# An arginine between two chains: an antibody against a CI repressor domain

The most distinctive feature of this site was an arginine in a loop of the target, approached from two sides at once: one acidic side chain reached it from the antibody's heavy-chain and another from its light-chain. The target was the N-terminal domain of a bacteriophage CI repressor, from Mycobacteriaceae; such domains typically bind DNA. The binder was an antibody Fv, the paired variable domains. Every structure and every binding effect described here was computed, not measured.

Target sequence: MTTTYQIRWIPQAVENLLHNHDIQTRNELAKVLGVGRSTVYDAFDDDWSGNASIKVLAAMAGHFRVPLARLVTEPGRR

Starting antibody: VH: QVQLVQSGAEVKKPGASVKVSCKASGYTFTNAYMHWVRQAPGQGLEWMGEIFLGDGETNYNEKFNTRVTMTRDTSTSTVYMELSSLRSEDTAVYYCVLNPLKPSPTPEDYWGQGTTVTVSS VL: DIQLTQSPSFLSASVGDRVTITCSASTSLFFVEWYQQKPGKAPKLLIYTGSILQSGVPSRFSGSGSGTEFTLTISSLQPEDFATYYCHQFLSEPATFGQGTKLEIK

Structure prediction before any mutation:
């Protein structure tokens, strides 16, 4: 049993953001962000859920120019 | 070409309200955020909040949360920012800022010309 | 709220000078943005995502930094660069700006 402290994507928020940018697949997102496919596949499940890595979170926030709280649950706020 | 045209300057007394309009042209009034930013004379910039043009959902800076209301009218492509219970420290130039969500090779920040609001007793 | 503190608040420089403006954040950030504002005009985005130049911005402008310290550099100052410069963050709400650095001609 390891620590369960994780920063998690908000799947509906991610899906809505990507849909508004005509991005439907993790492969498309990887191309748009300029990051490796495995990096995006590791960060997201098929339903846009999963644990946010720092690299992918920074790339998302920078590319789409959105606040972090729009993409992930804040630690200590459930 | 996208343009934001704001309403004219206002002079108000303390305790009054002001409603500033921002009309967008050259842009489909849907997938974008409209932000409001103010600048007091000789001071820096202060973010007041935003409205999503698609559904009208708002998110306000807590500093203004009880006094600010943002609305949009999709039929006229216009956003409104109303600030109530005005104080002298609300004297500022108020800017609307359009942030589209549609794909673009670079980020798009379109700023209105600014609306001067003067609050004097 | 994340405080952005710029240094210096005022800078006097000559055409051709290399100018560096710093932005110090009260917490670690992935990046900041930089805006230029001339008197009587709305601010103009110069640099986004920490280091990427906006379309139409001359290559003499550059942005760098990480963590809590960020810089804007103008490598060879031109007459049209005399303005006020602001750093900006939107990563944590509310979005906040630095207090500004006024760059004046010497």
């Amino acid at each position: 049993m390891t620590t369960t402290y994780q920063i998690r994507w908000i799947p509906q928020a991610v899906e809505n953001l990507l849909h508004n940018h005509d991005i439907q697949t993790r492969n498309e997102l990887a191309k748009v962000l300029g990051v490796g496919r495995s990096t995006v596949y590791d960060a997201f499940d098929d339903d846009w859920s999963g644990n946010a890595s720092i690299k992918v979170l920074a790339a998302m926030a920078g590319h789409f120019r959105v606040p972090l709280a729009r993409l992930v649950t804040e630690p200590g706020r459930r | 070409q996208v343009q934001l045209v704001q309403s004219g300057a206002e002079v108000k007394k303390p305790g009054a309200s002001v409603k500033v309009s921002c009309k967008a042209s050259g842009y489909t009034f849907t997938n974008a955020y409209m932000h409001w930013v103010r600048q007091a004379p000789g001071q820096g910039l202060e973010w007041m909040g935003e409205i999503f043009l698609g559904d009208g959902e708002t998110n306000y800076n807590e500093k203004f949360n009880t006094r600010v209301t943002m609305t949009r009218d999709t039929s006229t492509s216009t956003v409104y920012m109303e600030l109530s219970s005005l104080r002298s420290e609300d004297t500022a130039v108020y800017y609307c800022v359009l942030n589209p969500l549609k794909p673009s090779p670079t980020p798009e920040d379109y700023w209105g010309q600014g609306t001067t609001v003067t609050v004097s007793s | 709220d994340i405080q952005l503190t710029q240094s210096p608040s005022f800078l006097s420089a000559s055409v051709g000078d290399r100018v560096t403006i710093t932005c110090s954040a009260s917490t670690s950030l992935f990046f900041v943005e930089w805006y230029q504002q001339k008197p009587g005009k709305a601010p103009k985005l110069l640099i986004y995502t920490g280091s990427i130049l906006q379309s139409g911005v001359p290559s003499r402008f550059s942005g760098s930094g990480s963590g809590t310290e960020f810089t804007l550099t103008i490598s060879s100052l031109q007459p049209e660069d005399f303005a006020t410069y602001y750093c900006h963050q939107f990563l944590s709400e509310p979005a906040t700006f630095g207090q500004g650095t006024k760059l004046e001609i010497k």

Numbering ran sequentially along each chain as shown, not by an antibody scheme.

## The starting interface

The central arginine was R65 of the target. Heavy-chain D109 and light-chain E33 both formed salt bridges with it. A second target arginine, R70, was paired with heavy-chain E50 and light-chain E93. Beside this charged region lay a greasy one: light-chain F30 rested against target I54, L57, A58 and L68, while light-chain F31 covered A61 and G62. Light-chain L91 lay on L68 and was also joined to it backbone to backbone.

## The heavy-chain edge near D22

The first mutant carried heavy-chain N31K and N99L with light-chain I52L. N31, in CDR-H1, made only slight contact with target N20; N99, in CDR-H3, grazed R65; I52, in CDR-L2, had no steady contact. Bearing these substitutions, the binder was predicted to bind the target more strongly, and it became the best design so far. K31 now formed a salt bridge with target D22, a natural match of opposite charges that probably helped. L99 still only grazed R65, L52 touched nothing steadily, and the backbone of heavy-chain S104 gained a hydrogen bond to H63. The three mutations were not separated, so none can claim the gain alone.

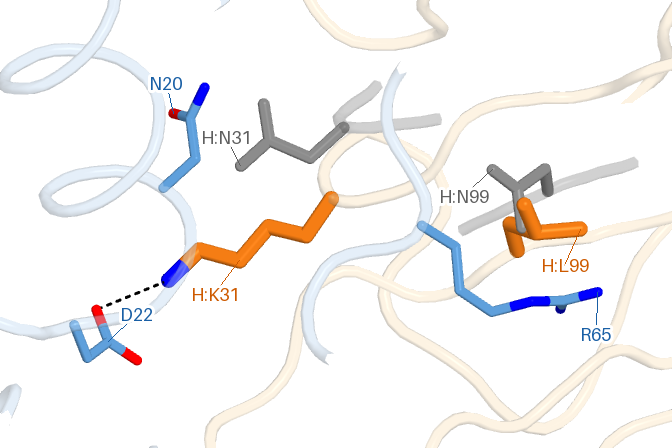
Heavy-chain N31K and N99L near target N20, D22 and R65, with old side chains in gray, new ones in orange and target residues in blue. In every panel, a dashed line is a polar contact in that particular model; the discussion ignores those that don't recur across predictions.

## CDR-L3 beside the arginines

The following mutant joined heavy-chain P103S to light-chain F90E and E93Y. P103 lay against target H21. F90 covered A61, R65 and V66, and E93 combined contact with P67 and a salt bridge to R70. Predicted affinity stood far below that of the best design so far, which was kept. The model offered no trustworthy placement for the new side chains, so their contacts cannot be read. One plausible factor was that tyrosine at 93 lacked the negative charge that had paired with R70, but the three mutations came together.

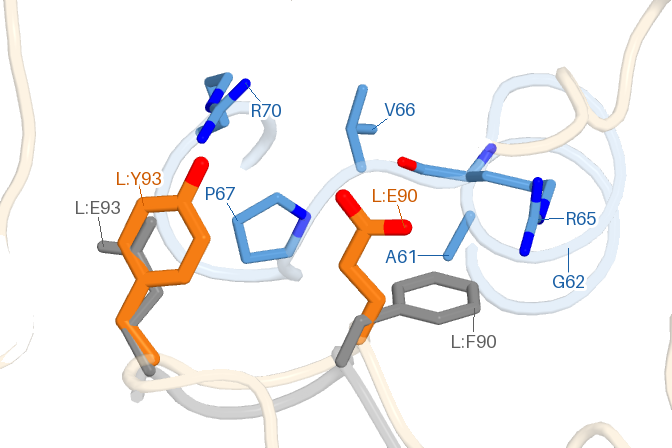
Light-chain F90E and E93Y beside target A61, G62, R65, V66, P67 and R70, the mutant laid onto the earlier design's pose.

Another mutant paired heavy-chain D109E with light-chain L91F. D109 held its salt bridge with R65, and L91 packed against L68 while sharing a backbone-to-backbone hydrogen bond with it. For this variant of the binder, predicted affinity decreased greatly relative to the best design so far, which was not replaced. No reliable pose emerged. The bulkier phenylalanine may have fitted poorly against L68, although this pair alone could not show which mutation did the harm.

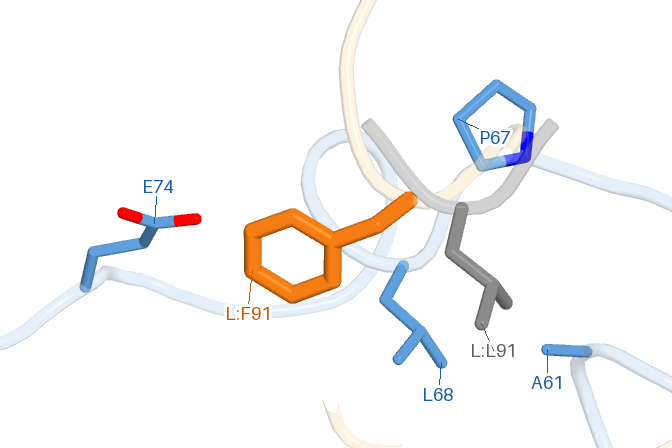
Light-chain L91F near target A61, P67, L68 and E74.

## Acids facing R65, and the rim of CDR-H2

Heavy-chain D109E was also tried with light-chain E33T, so that both acids reaching R65 changed together. Bearing this pair, the binder was predicted to bind with about unchanged strength, and the best design so far stayed in place. E109 kept the salt bridge with R65, as its matching charge would allow, while T33 made no steady contact. The backbone bond from heavy-chain S104 to H63 also disappeared. The result suggested that D109E was not ruinous in itself, which cast more suspicion on L91F in the preceding mutant without proving it guilty.

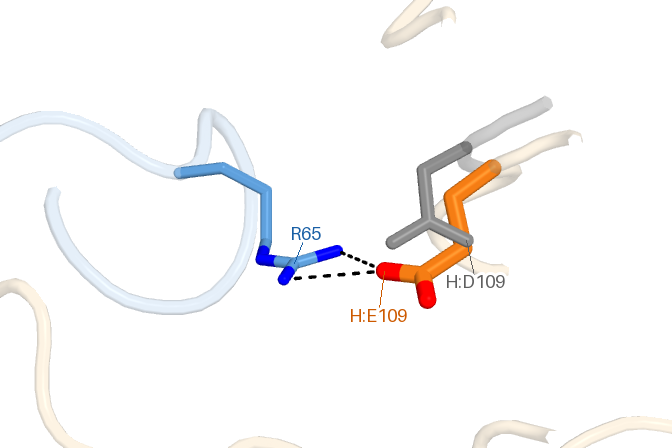
Heavy-chain D109E facing target R65.

Heavy-chain D55N was a single mutation in CDR-H2, at a position with no steady contact with the target. Predicted affinity stood above that of the best design so far, and the mutant took its place. N55 had no steady contact either. The mutation removed a negative charge, but the contacts did not explain why that should have helped.

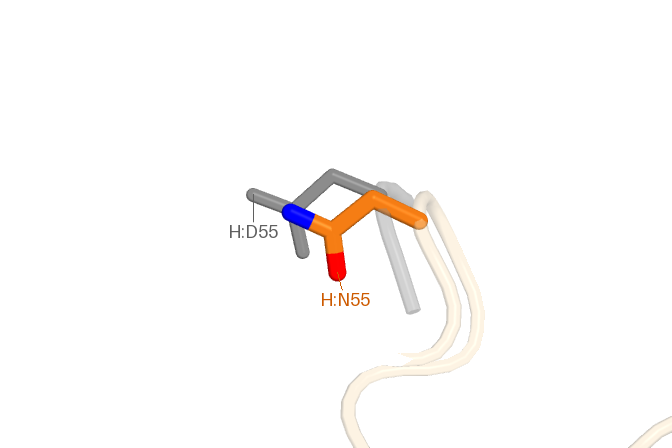
Heavy-chain D55N, with no target residue close enough to be drawn.

## The CDR-H3 loop over H21, and the acid at R70

Heavy-chain L101F and P103T were then combined with light-chain A95Y. L101 packed on target N20 and H21, P103 on H21 and D22, and A95 had no steady contact. For this variant, affinity was predicted to be far lower than that of the best design so far, which was retained. The modelled complex was too uncertain to assign new contacts. Two changes fell in the same packed stretch of CDR-H3, and the altered sizes there may have disturbed its fit; the share of each mutation remained unknown.

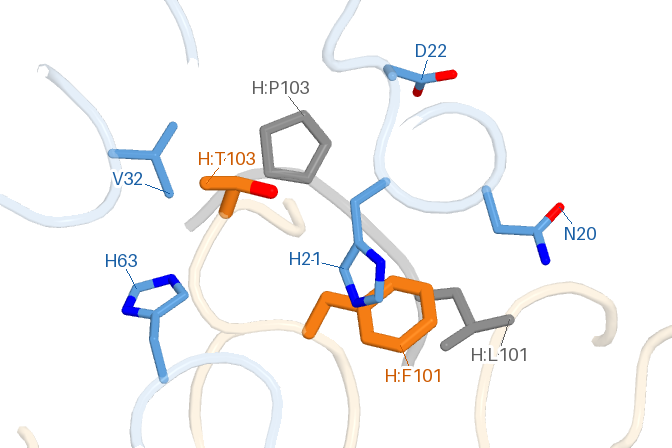
Heavy-chain L101F and P103T near target N20, H21, D22, V32 and H63, the mutant laid onto the earlier design's pose.

Heavy-chain E50Q tested a single acid. E50, in CDR-H2, formed a salt bridge with R70. Bearing Q50, the binder was predicted to bind the target less strongly, and the mutation was not carried forward. Q50 made no steady contact with the target. Glutamine is close to glutamate in size but carries no charge, so loss of the ionic pairing was the likely reason.

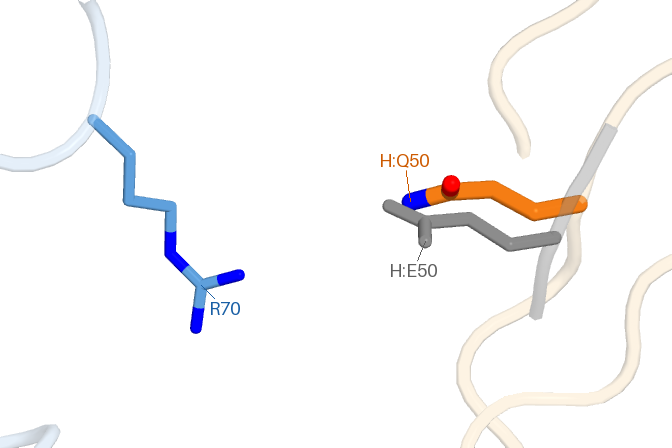
Heavy-chain E50Q near target R70.

## Tyrosines at the greasy patch

Heavy-chain P105N was combined with light-chain F30Y and L91Y. P105 only brushed H63; F30 packed on I54, L57, A58 and L68; L91 had its packing and backbone bond at L68. Predicted affinity stood far below that of the best design so far, which remained the reference.

Here the new contacts could be read, but the whole pose had shifted. Y30 packed on I7, I54, L57 and E74 and hydrogen-bonded to E74. Y91 touched L68, A69 and R77, kept backbone bonding at L68 and A69, and also bonded to E74. Heavy-chain P103 lost its packing on H21 and D22, and the S104 bond to H63 vanished, while other heavy-chain contacts appeared. The polar hydroxyls may have favored E74 over the greasy patch, a reminder that more hydrogen bonds need not mean better predicted binding.

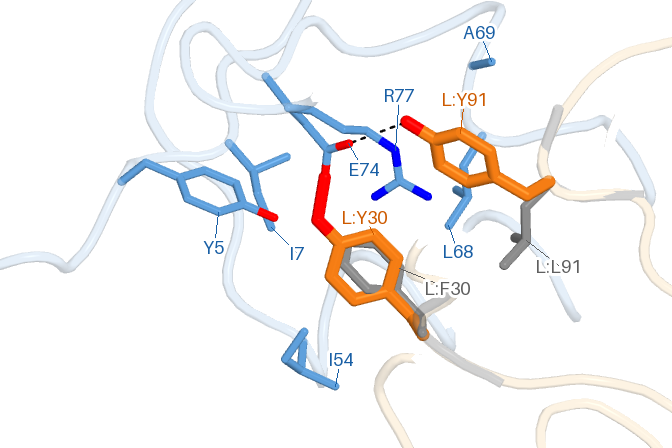
Light-chain F30Y and L91Y near target Y5, I7, I54, L68, A69, E74 and R77, the old binder laid onto the new pose.

Light-chain A95G changed one small residue in CDR-L3 that had no steady target contact. For this variant, predicted affinity roughly matched that of the best design so far, which was left unchanged. G95 also lacked steady contact, consistent with a position outside the working interface.

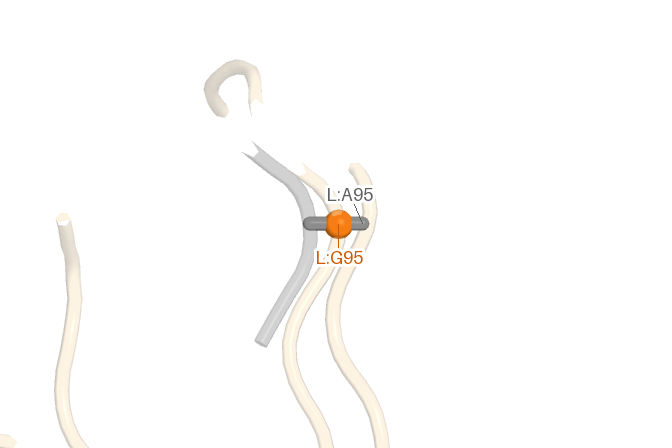
Light-chain A95G, with no target residue close enough to be drawn.

Heavy-chain T106S was joined to light-chain F30Y and F31M. T106 had no steady contact, F30 held the greasy patch, and F31 packed on A58, A61 and G62. Bearing all three, the binder was predicted to bind far less strongly, and none was kept. The new side chains could not be placed with confidence. Replacing two neighboring aromatic anchors, one with a more polar ring and one with a flexible chain, may have weakened the greasy contact, but the mutations were not tested apart here.

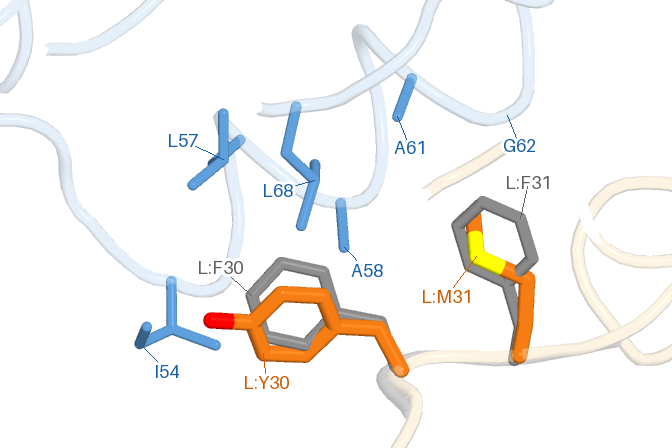
Light-chain F30Y and F31M near target I54, L57, A58, A61, G62 and L68.

## P103, and the small residues beneath F31

Heavy-chain P103E stood alone. P103 packed on H21 and D22 of the target. Predicted affinity stood far below that of the best design so far, so proline was retained. E103 had no steady contact, and two contacts elsewhere were lost: the S104 backbone bond to H63 and light-chain T49's packing on G62. A negative charge close to the acidic D22 was probably unwelcome.

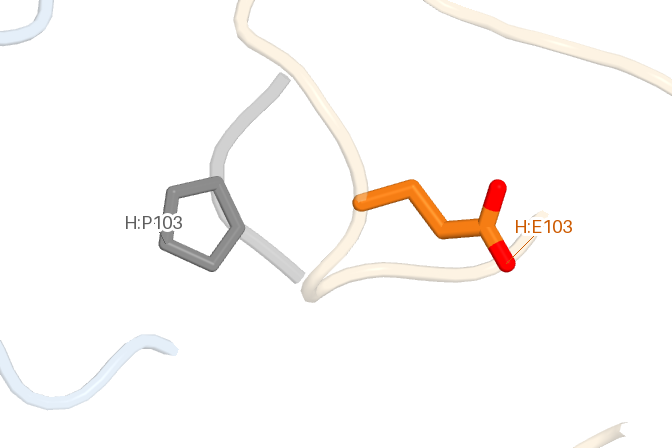
Heavy-chain P103E, the old binder laid onto the new pose, with no target residue close enough to be drawn.

Heavy-chain D109Y was tried with light-chain F31V and T49I. D109 held R65 by its salt bridge, F31 packed on A58, A61 and G62, and the T49 side chain hydrogen-bonded to the backbone of G62 while packing on it. For this variant, affinity was predicted to decrease greatly relative to the best design so far, which stood. The new contacts were too uncertain to interpret. Tyrosine could not replace the charge of D109, one likely loss among three simultaneous changes.

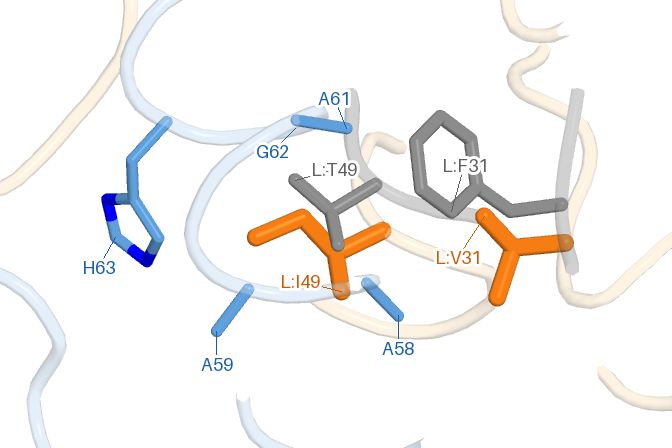
Light-chain T49I and F31V near target A58, A59, A61, G62 and H63.

Light-chain F31Y isolated the aromatic residue over A58, A61 and G62. Bearing it, the binder was predicted to bind the target far less strongly, and F31 was kept. The model did not settle on a dependable pose. Since tyrosine differs from phenylalanine only by a hydroxyl, that added polar group was probably poorly suited to this small, mostly nonpolar surface.

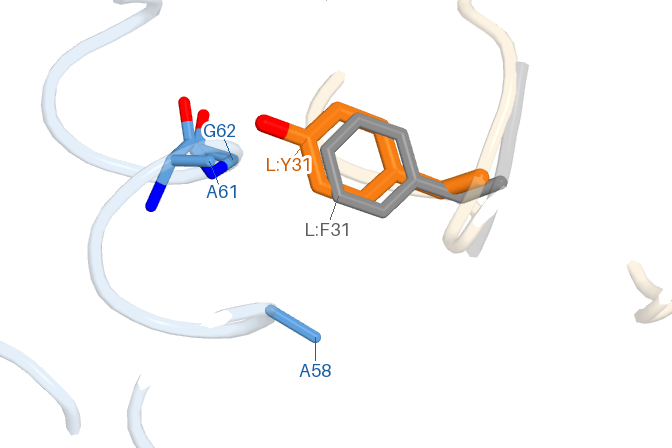
Light-chain F31Y over target A58, A61 and G62, the mutant laid onto the earlier design's pose.

The same F31Y was also paired with heavy-chain P105A, at a position that only brushed H63. Predicted affinity stood far below that of the best design so far, and neither mutation was adopted. Again the new contacts were unreadable. F31Y had been damaging by itself, so it could account for the result; what P105A contributed was unclear.

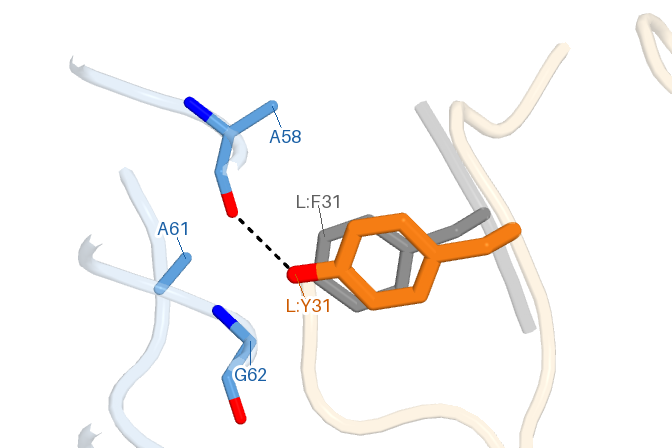
Light-chain F31Y near target A58, A61 and G62.

Heavy-chain S104D was combined with light-chain F31M and L91Y. The S104 backbone bonded to H63, F31 covered A58, A61 and G62, and L91 held L68 by packing and backbone bonding. For this variant, predicted affinity fell far below that of the best design so far, which was kept. No dependable placement was available. Exchanging leucine for a more polar tyrosine may have suited L68 poorly, but blame could not be divided among the three.

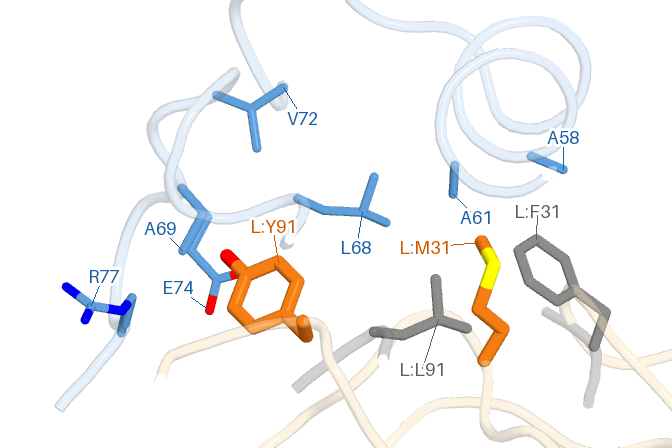
Light-chain L91Y and F31M near target A58, A61, L68, A69, V72, E74 and R77.

## CDR-L1 against the helices

Light-chain F30L was paired with S92E. F30 packed on I54, L57, A58 and L68, while S92 had no steady contact. Bearing both, the binder was predicted to bind the target more strongly, and it became the best design so far. L30 kept all four contacts, as a nonpolar side chain plausibly could; E92 still touched nothing steadily. The unchanged contact list did not explain the gain, nor did the pair show which mutation supplied it.

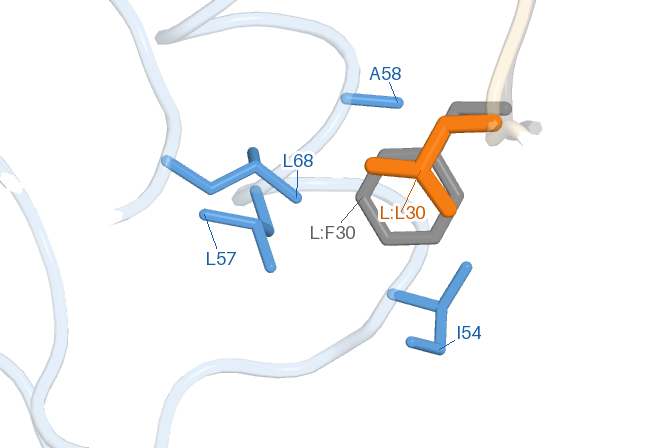
Light-chain F30L near target I54, L57, A58 and L68.

This last mutant was the best overall, with predicted binding far stronger than the starting antibody's. It carried heavy-chain N31K, D55N and N99L, and light-chain F30L, I52L and S92E.

Best design: VH: QVQLVQSGAEVKKPGASVKVSCKASGYTFTKAYMHWVRQAPGQGLEWMGEIFLGNGETNYNEKFNTRVTMTRDTSTSTVYMELSSLRSEDTAVYYCVLLPLKPSPTPEDYWGQGTTVTVSS VL: DIQLTQSPSFLSASVGDRVTITCSASTSLLFVEWYQQKPGKAPKLLIYTGSLLQSGVPSRFSGSGSGTEFTLTISSLQPEDFATYYCHQFLEEPATFGQGTKLEIK

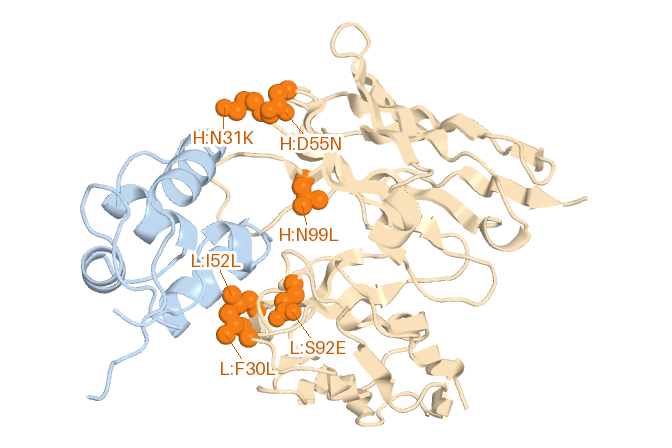
The whole final complex, with the target in pale blue, the binder in pale orange and the side chains that differ from the start as orange spheres.

## What this target wants from a binder

The predictions favored acids facing the two arginines. At R70, heavy-chain E50 needed its charge: glutamine alone weakened predicted binding. Light-chain E93 also paired with R70, though it was changed only in company. At R65, heavy-chain aspartate or glutamate at 109 could keep the salt bridge, and losing light-chain E33 was tolerated when E109 was present. A lysine at heavy-chain 31 offered a sensible partner for D22.

Over the helices, the predictions favored nonpolar side chains. Light-chain F31 was best left alone: tyrosine was harmful by itself, and methionine and valine appeared only in poor combinations. Light-chain 30 accepted leucine, while tyrosine there fared badly in mixed company. Leucine at light-chain 91 was the safest choice, since phenylalanine and tyrosine appeared only in mutants predicted to be far weaker.

In CDR-H3, proline at 103 was favored. Glutamate there was clearly unfavorable, and serine and threonine fared badly alongside other changes. Away from the contacts, light-chain A95G made little difference, yet heavy-chain D55N improved the prediction without a visible cause. The pattern to avoid was polarity added to the greasy patch, or charge removed from the arginines.